# Varying a minibinder against RecX

The target is the regulatory protein RecX from Clostridium acetobutylicum.

Target sequence: MEENTITKIEAQKKKKDRVNVYIDNEYSFSCNTELIYIHGLKKGKVVDLDYLQDIIEEDNYLYAKSRALSFIEKTFKTEKEIRVKLREKEFNEKIIERVIEFLRKYDFVDDSRYAELYIKERINKQGKVKIKYGLIKKGINDSIIDEKLSKYSANNENYIEAMREVALKKFNNIAKRETDKLKIKRKLSSYLLGRGYSWSEIGEVLKEIFSENN

Starting binder sequence: MSEFLRKLTAEEFVEMGLAHMKANGLPSDAELERSYLVAEHAYEELEAELEALEAELEDGDEEIEEQIEDTEDKMEYISVMMEAIKKALEQ

Computed backbone of the complex, before any changes:
Amino acid sequence: MEENTITKIEAQKKKKDRVNVYIDNEYSFSCNTELIYIHGLKKGKVVDLDYLQDIIEEDNYLYAKSRALSFIEKTFKTEKEIRVKLREKEFNEKIIERVIEFLRKYDFVDDSRYAELYIKERINKQGKVKIKYGLIKKGINDSIIDEKLSKYSANNENYIEAMREVALKKFNNIAKRETDKLKIKRKLSSYLLGRGYSWSEIGEVLKEIFSENN
Amino acid sequence: MSEFLRKLTAEEFVEMGLAHMKANGLPSDAELERSYLVAEHAYEELEAELEALEAELEDGDEEIEEQIEDTEDKMEYISVMMEAIKKALEQ
Repeated sequence: MEENTITKIEAQKKKKDRVNVYIDNEYSFSCNTELIYIHGLKKGKVVDLDYLQDIIEEDNYLYAKSRALSFIEKTFKTEKEIRVKLREKEFNEKIIERVIEFLRKYDFVDDSRYAELYIKERINKQGKVKIKYGLIKKGINDSIIDEKLSKYSANNENYIEAMREVALKKFNNIAKRETDKLKIKRKLSSYLLGRGYSWSEIGEVLKEIFSENN
Repeated sequence: MSEFLRKLTAEEFVEMGLAHMKANGLPSDAELERSYLVAEHAYEELEAELEALEAELEDGDEEIEEQIEDTEDKMEYISVMMEAIKKALEQ
């Protein structure tokens, strides 16, 4: 036999979709059975080392893609979440980029739609600053976030009413125990700040609650 | 200092926190981001605790009223710290 000749290909006992490939009577690598058919690998075929490396890389890609599809099966994910998951499984960046490109092409990942759903779930109980920071942590582009949040402004009556309701509920709870107007304003302001409202939004709500002419 | 701090607006309180952080050496952006995540988690836990205490509150229950005030003070400090961290990251 010539050097680098496939001498045996055998199915793994417990993983029927994988095979062990032997070169020159020694174990060389394992790969998905599908790659045997795609590359025409058979006993007696002479292969070079670069060609074997290509097979191994293609196997890694197929495995990474399968893991990514399994990860997104139950719940929608961001690109960053998928990249983090694949890095935890120790796939290299070239393989990860190829998987992400596949997922984008077939609409299995869509950060713009993720942001839309994320905002819809939270906007009635949290301020835009907290929502934006949460989406940044998910790895979503700032321009997408700002676009999706732009409709929740002073001109959006549903948004403003939701914020007013949050603020009035908290105001009433504070006022049960505190009579000093400045202390009430500070406590309410820092509460709304922690809920993720901007200083501008807080200022407008305080003017309404305290009936100020400023 | 407690009495002085009680007289500040929330915005002034945030500016003091940022100034204090700058005077002691700003952490890296990565450290600031990790600190923000920890603070955000702590804030959410305190918020749940506050809601439970407010549901238990009855007229004249000074012990629960004190616990509510302590919880609100902690939440105020954390909200100021989170805003100061965000301002530091924006520089």

Every structure here is a computed model of the two proteins together, and every outcome is a prediction rather than a measurement.

## Step 1: T9S, A10P and E72Q

In the starting binder, A10 on helix 2 rests against RecX S189 and W199, while E72 on helix 4 forms salt bridges with RecX K170 and R177. The loop residue T9 has no lasting partner.

The variant is inferior by the score, so the start remains the parent sequence. It cannot be placed reliably on the target. Proline may disturb the local backbone, and glutamine lacks the charge for salt bridges, but these effects cannot be separated.

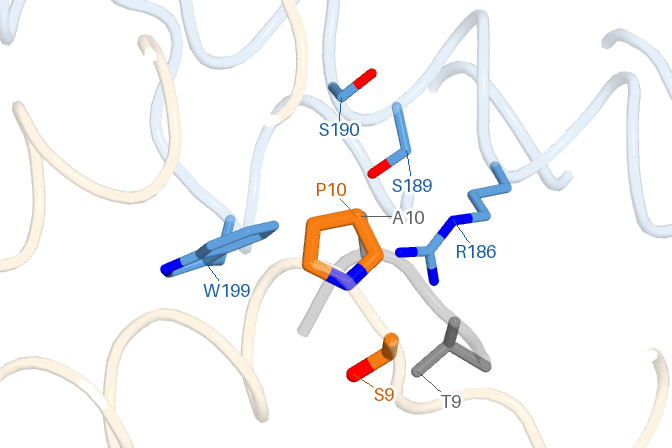
A10P and T9S near RecX R186, S189, S190 and W199, with old side chains in gray, new ones in orange and target residues in blue. Throughout, dashed lines are the polar contacts of just the one model drawn; the text goes by what most predictions agree on, which may be fewer bonds.

## Step 2: A10P and E51A

Proline again replaces the alanine beside RecX S189 and W199, and helix 3 loses E51, which makes no regular target contact.

By the score, this pair is inferior to the parent sequence. The binding arrangement is again uncertain. Suspicion falls on the shared proline, though it is never tested alone.

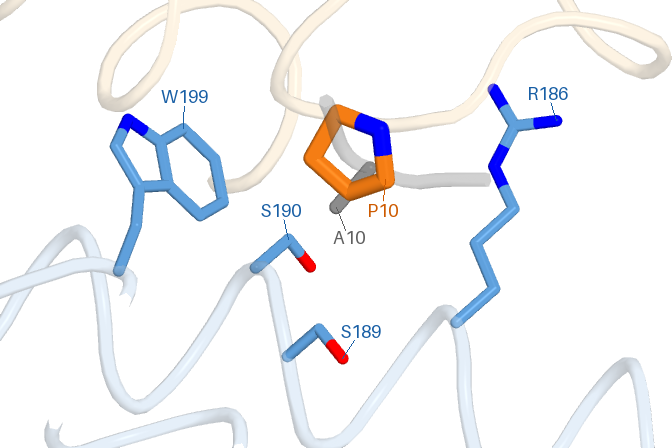
A10P beside RecX R186, S189, S190 and W199.

## Step 3: L37D

The binder's L37, on helix 3, leans on RecX K137.

Aspartate comes out about level by the score, and leucine stays. D37 forms a salt bridge with that lysine, but binder Y36 leaves RecX Y133, and binder Y43 and E47 lose their hydrogen bonds to RecX Y191. The gain and the losses may cancel.

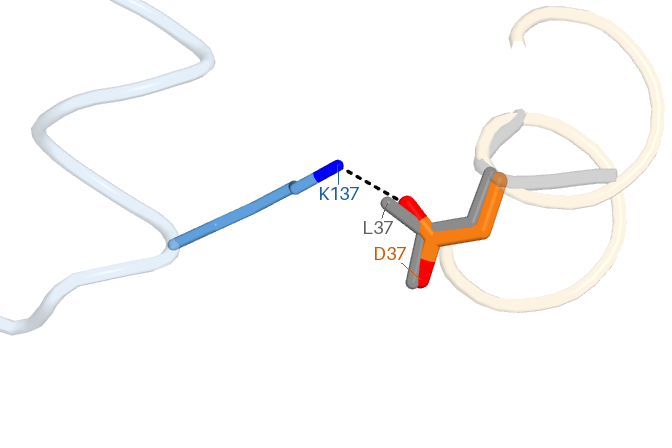
L37D next to RecX K137.

## Step 4: Y36M and L50Q

Both mutations fall on helix 3, where Y36 lies against RecX Y133 and L50 only grazes RecX K170.

The result is inferior by the score and is set aside. With no trustworthy model of the complex, the loss of aromatic packing at position 36 is only a possible cause.

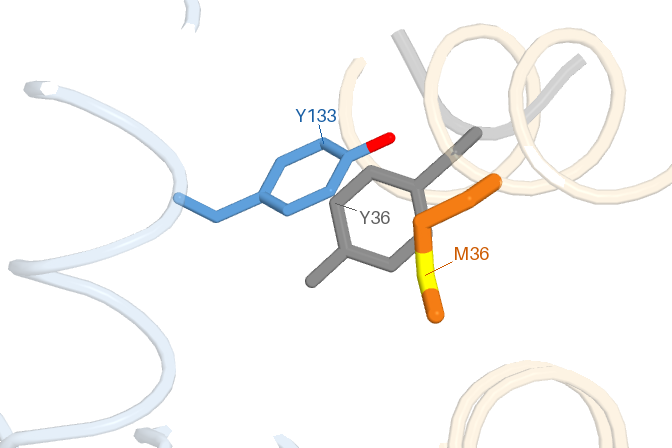
Y36M alongside RecX Y133.

## Step 5: A10M, D29K and S79A

In the parent sequence, A10 meets RecX S189 and W199, D29 on helix 3 has no stable partner, and S79 on helix 4 hydrogen-bonds to the backbone of RecX S190.

This combination is far superior by the score and becomes the parent sequence. M10 stretches across RecX R186, S190 and W199, K29 forms a salt bridge with RecX D142, and A79 settles against RecX L193. Broader packing by the flexible methionine and a new charge pair plausibly outweigh the lost contacts of binder V14 with RecX W199 and binder E72 with RecX K170. No single mutation can take the credit.

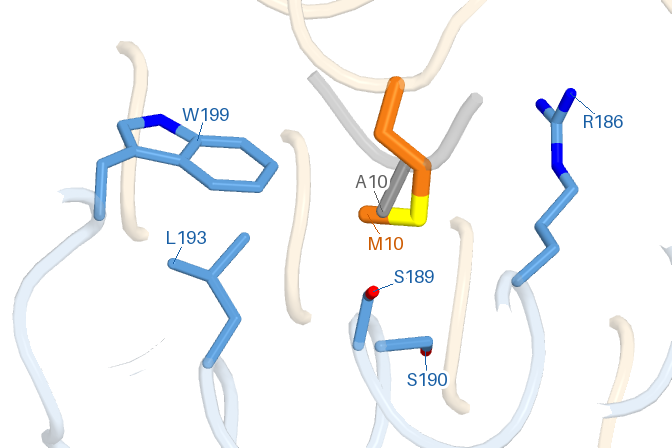
A10M among RecX R186, S189, S190, L193 and W199.

## Step 6: K86V

Toward the end of binder helix 4, K86 rests on RecX V129.

Valine proves superior by the score and is carried forward. It only brushes RecX V129 and Y133, so added packing does not explain the gain. A compact, uncharged side chain may be easier to accommodate beside this lysine-rich stretch of the target.

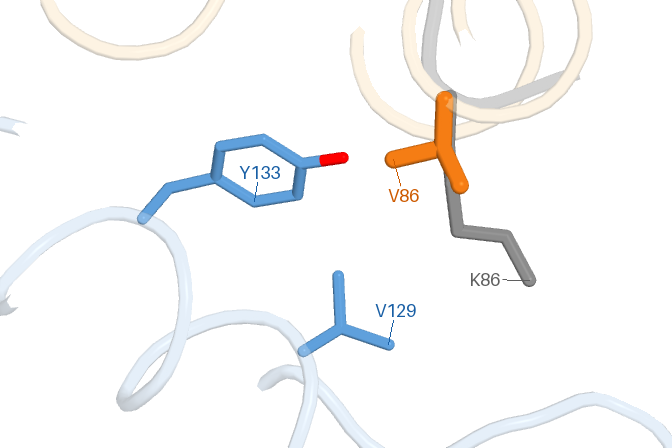
K86V near RecX V129 and Y133.

## Step 7: M10A and E11D

On helix 2, M10 covers RecX R186, S190 and W199, while E11 just reaches the same tryptophan.

Shortening both gives a design that is inferior by the score, and neither mutation is kept. A10 retains only RecX W199. Binder L5 and R6 regain backbone hydrogen bonds to RecX R186, but these apparently cannot make up for the reduced packing.

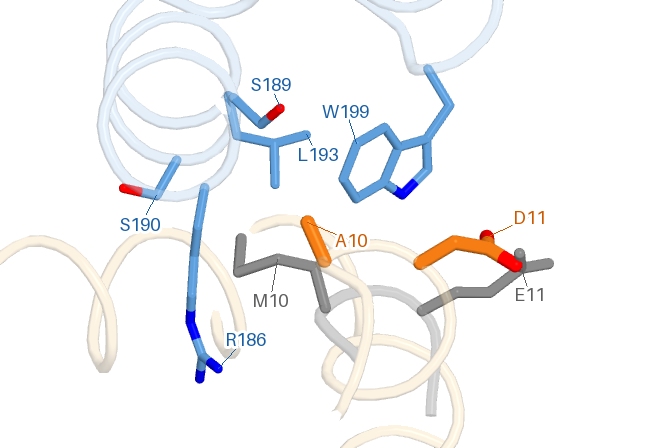
M10A and E11D with RecX R186, S189, S190, L193 and W199.

## Step 8: T9S, M10A and L37E

Here T9 starts in light contact with RecX R186, M10 spans RecX R186, S190 and W199, and L37 lies against RecX Y133 and K137.

The parent sequence stays, as the variant is inferior by the score. E37 gains a salt bridge to RecX K137 but leaves the tyrosine, and A10 again reaches only RecX W199. Together with step 7, this suggests that methionine's reach matters.

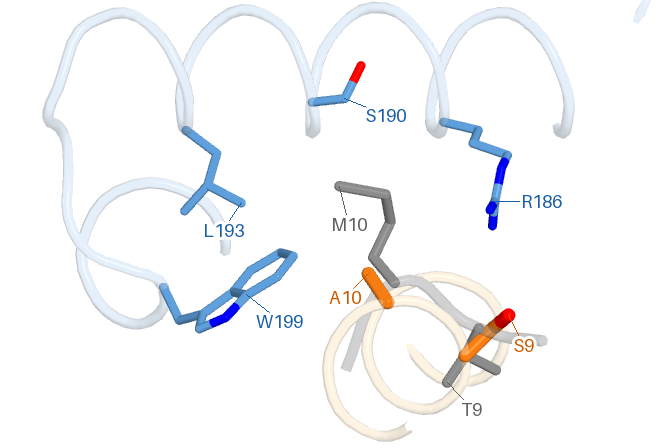
M10A and T9S beside RecX R186, S190, L193 and W199.

## Step 9: E76Y and E83F

Aromatic rings replace two glutamates on helix 4. E76 sits against RecX R186 and S190, forming a salt bridge with the arginine, and E83 lies on RecX L193 and W199.

The pair is inferior by the score and is dropped. F83 keeps the same partners, whereas Y76 touches only RecX R186 and cannot pair with its charge. Binder L8 and M10 also lose that arginine, making position 76 the likelier cause.

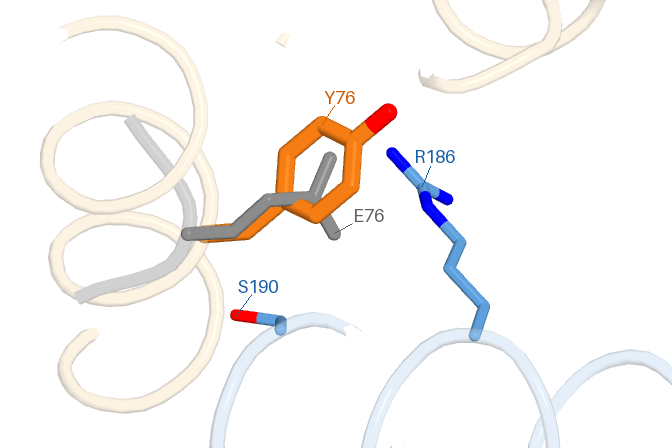
E76Y with RecX R186 and S190.

## Step 10: E76F

This mutation changes only the glutamate that contacts RecX S190 and pairs with RecX R186.

By the score, phenylalanine is far inferior, so E76 stays. The ring touches RecX R186, but the salt bridge is gone, as are the arginine's hydrogen bond to the binder's L8 backbone and its contact with binder M10. The glutamate probably holds the arginine where these other partners can reach it.

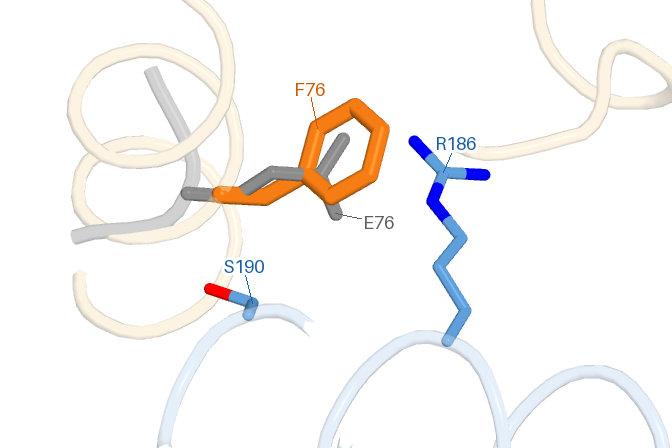
E76F beside RecX R186 and S190.

## Step 11: K7L, M10K and E83F

K7 on helix 1 has no consistent target contact. M10 lies across RecX R186, S190 and W199, and E83 meets RecX L193 and W199.

These mutations are inferior by the score and are not retained. L7 reaches RecX W199, but F83 leaves it, and K10 has no stable partner. A positive charge may be unwelcome so near RecX R186.

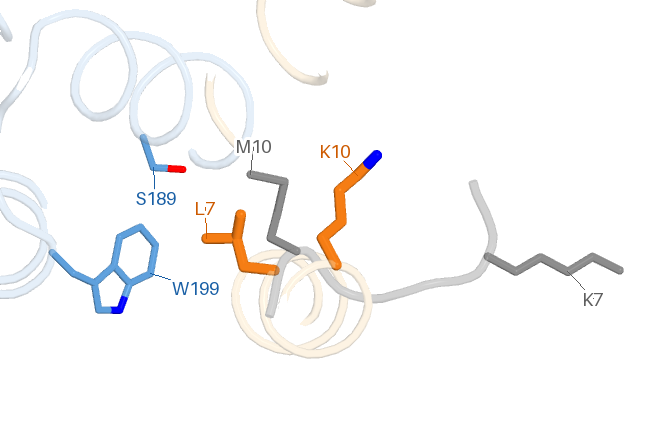
M10K and K7L near RecX S189 and W199, with the old binder overlaid on the new pose.

## Step 12: Y36L, Y43T and A79L

On helix 3, Y36 contacts RecX V129 and Y133, while Y43 covers RecX G194 and hydrogen-bonds to the backbone of RecX Y191. A79 sits against RecX L193.

The design is far inferior by the score, leaving the parent sequence unchanged. No dependable binding arrangement emerges. Removing both rings may strip away packing surface, and leucine may crowd position 79.

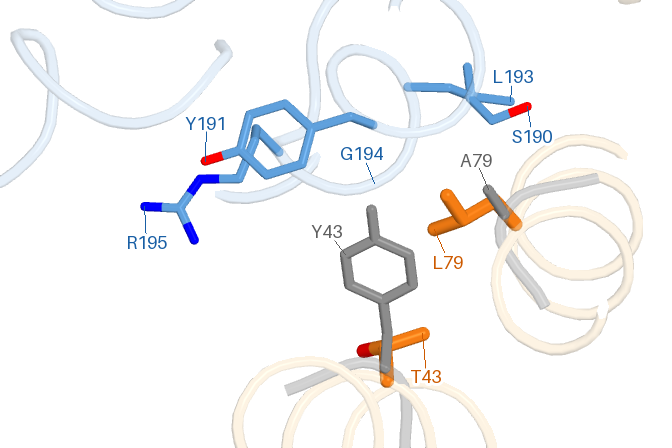
A79L and Y43T with RecX S190, Y191, L193, G194 and R195.

## Step 13: A79R, V80A and L89M

Along helix 4, A79 touches RecX L193, V80 has no regular target partner, and L89 rests on RecX Y133.

Inferior by the score, this variant is set aside. R79 still meets RecX L193, but M89 loses its target contact, and binder K29 loses its salt bridge to RecX D142. A bulky arginine could be shifting the binder, although either of the other mutations may contribute.

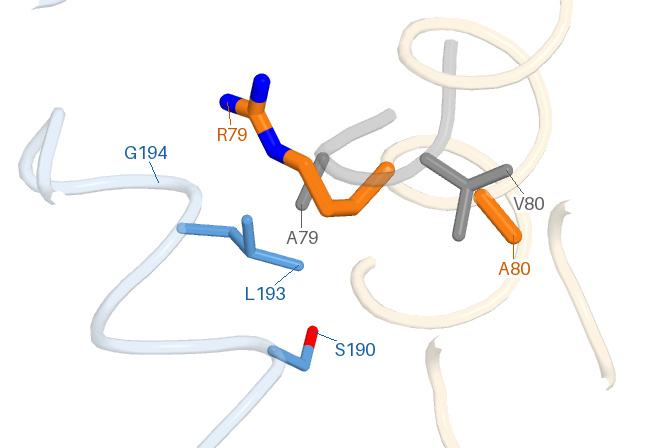
A79R and V80A near RecX S190, L193 and G194.

## Step 14: L8Y and E40S

The loop residue L8 hydrogen-bonds through its backbone to RecX R186, and E40 on helix 3 lies against RecX K130.

The pair is slightly superior by the score, and both mutations join the parent sequence. Y8 preserves the backbone bond, and S40 hydrogen-bonds to RecX K130. Binder Y36 also reaches that lysine, and binder L5 regains its backbone bond to RecX R186, while binder A79 slips off RecX L193. Such small adjustments may add up to the modest gain.

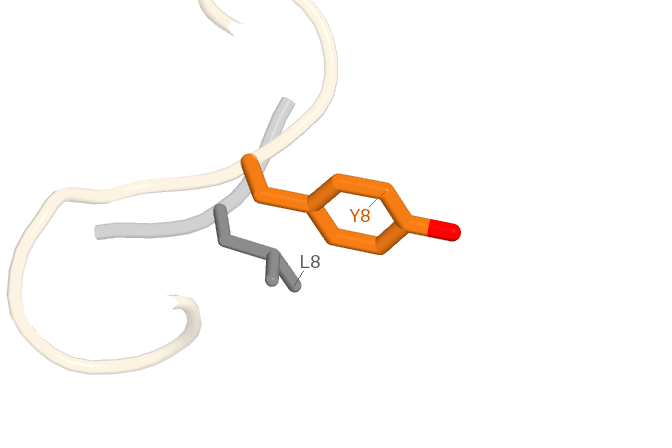
L8Y, with no target residue near enough to be drawn.

## Step 15: E33V, E44Y and V86W

On helix 3, E33 contacts RecX Y133 and I136, and E44 forms a salt bridge with RecX K130. V86 skims RecX V129.

The outcome is far inferior by the score, and none of the mutations is kept. V33 holds the same partners, and W86 lies against RecX V129 and Y133, hydrogen-bonding to the latter. Y44, however, has no lasting contact. The lost salt bridge is a plausible cause, though tryptophan's bulk could also carry a cost.

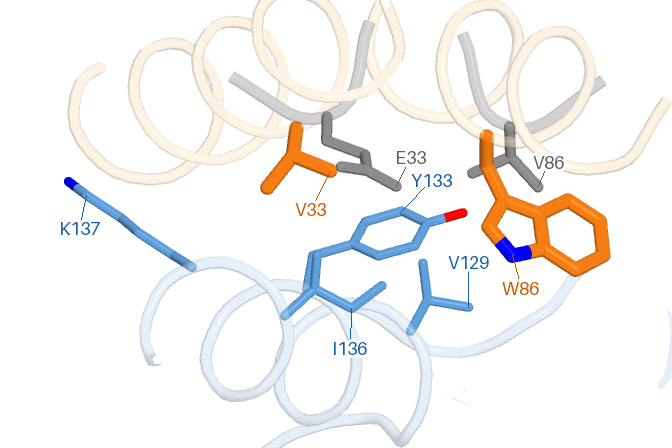
E33V and V86W among RecX V129, Y133, I136 and K137.

## Step 16: S40E and A79S

Both positions return to their starting residues. In the parent sequence, S40 hydrogen-bonds to RecX K130 and A79 touches RecX S190.

The designs are roughly tied by the score, so the parent sequence stands. E40 forms a salt bridge with RecX K130, and S79 hydrogen-bonds to RecX S190 and contacts RecX L193. Binder E33 now approaches RecX D142, and repulsion between these acids may offset the gains.

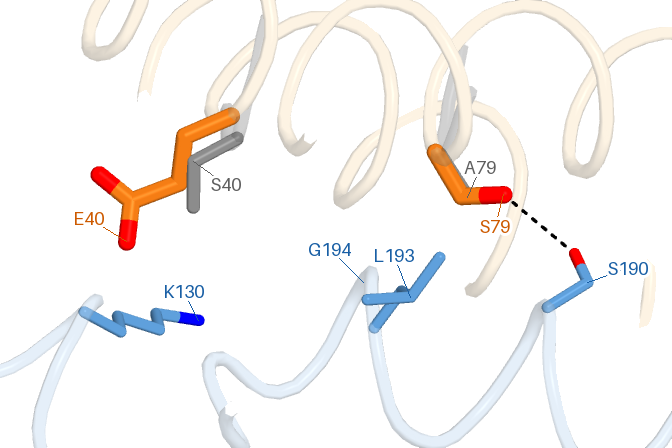
A79S and S40E with RecX K130, S190, L193 and G194.

## Step 17: T9Y

In the loop before helix 2, T9 makes only glancing contact with RecX R186.

Tyrosine is inferior by the score, and threonine stays. Y9 presses against RecX L182 and R186, but the arginine loses its hydrogen bonds to the backbone of binder L5 and Y8, along with its contact with binder M10. The large ring seems to rearrange the loop at their expense.

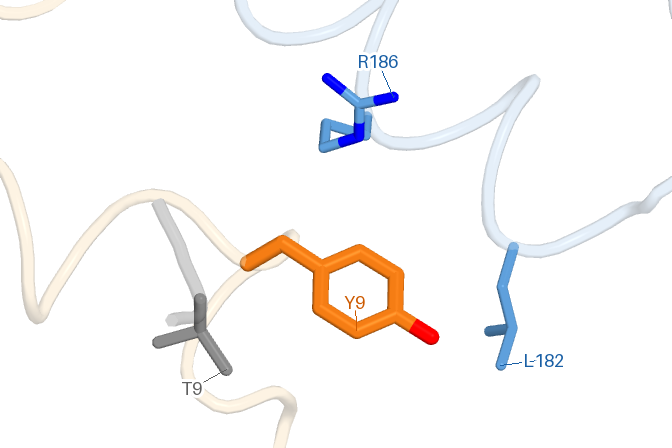
T9Y beside RecX L182 and R186.

## What RecX wants from a binder

The best design overall comes from step 14. It carries L8Y, A10M, D29K, E40S, S79A and K86V, is far superior to the start by the score, and has a confidently predicted interface.

Final binder sequence: MSEFLRKYTMEEFVEMGLAHMKANGLPSKAELERSYLVASHAYEELEAELEALEAELEDGDEEIEEQIEDTEDKMEYIAVMMEAIVKALEQ

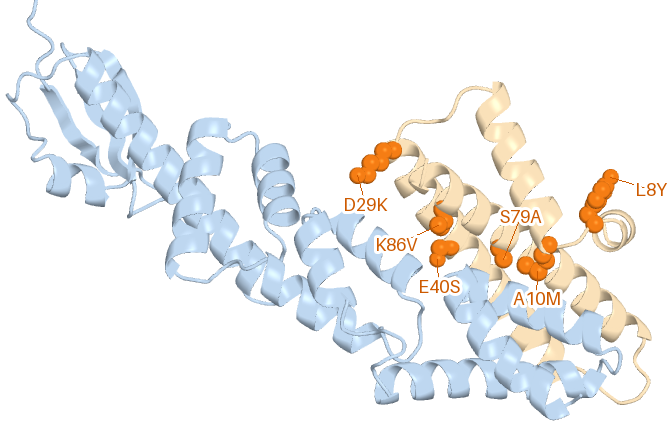
The final complex, with RecX in pale blue, the binder in pale orange and side chains that differ from the start as orange spheres.

The predictions favor acidic side chains facing this largely basic surface. The clearest case is binder E76 at RecX R186, an arginine also held by the binder's backbone at positions 5 and 8. Binder E44, E47, E54, E69 and E72 pair with the target's K130, R195, R177 and K187, though none is tested alone. Opposite RecX D142, a lysine at position 29 supplies the matching charge.

For packing, the favored designs have methionine at position 10 against RecX W199 and its neighbors, tyrosine at 36 against RecX Y133, and tyrosine at 43 over RecX G194. Position 79 appears to suit a small residue, alanine or serine, and valine is preferred to lysine at 86. Position 37 accepts leucine or aspartate, and position 40 seems to accept serine or glutamate.

The predictions disfavor aromatic rings at 76 and tyrosine at 9. On the weaker evidence of combined mutations, they also disfavor proline, alanine or lysine at 10, bulky residues at 79, and the loss of binder Y36, Y43 or E44.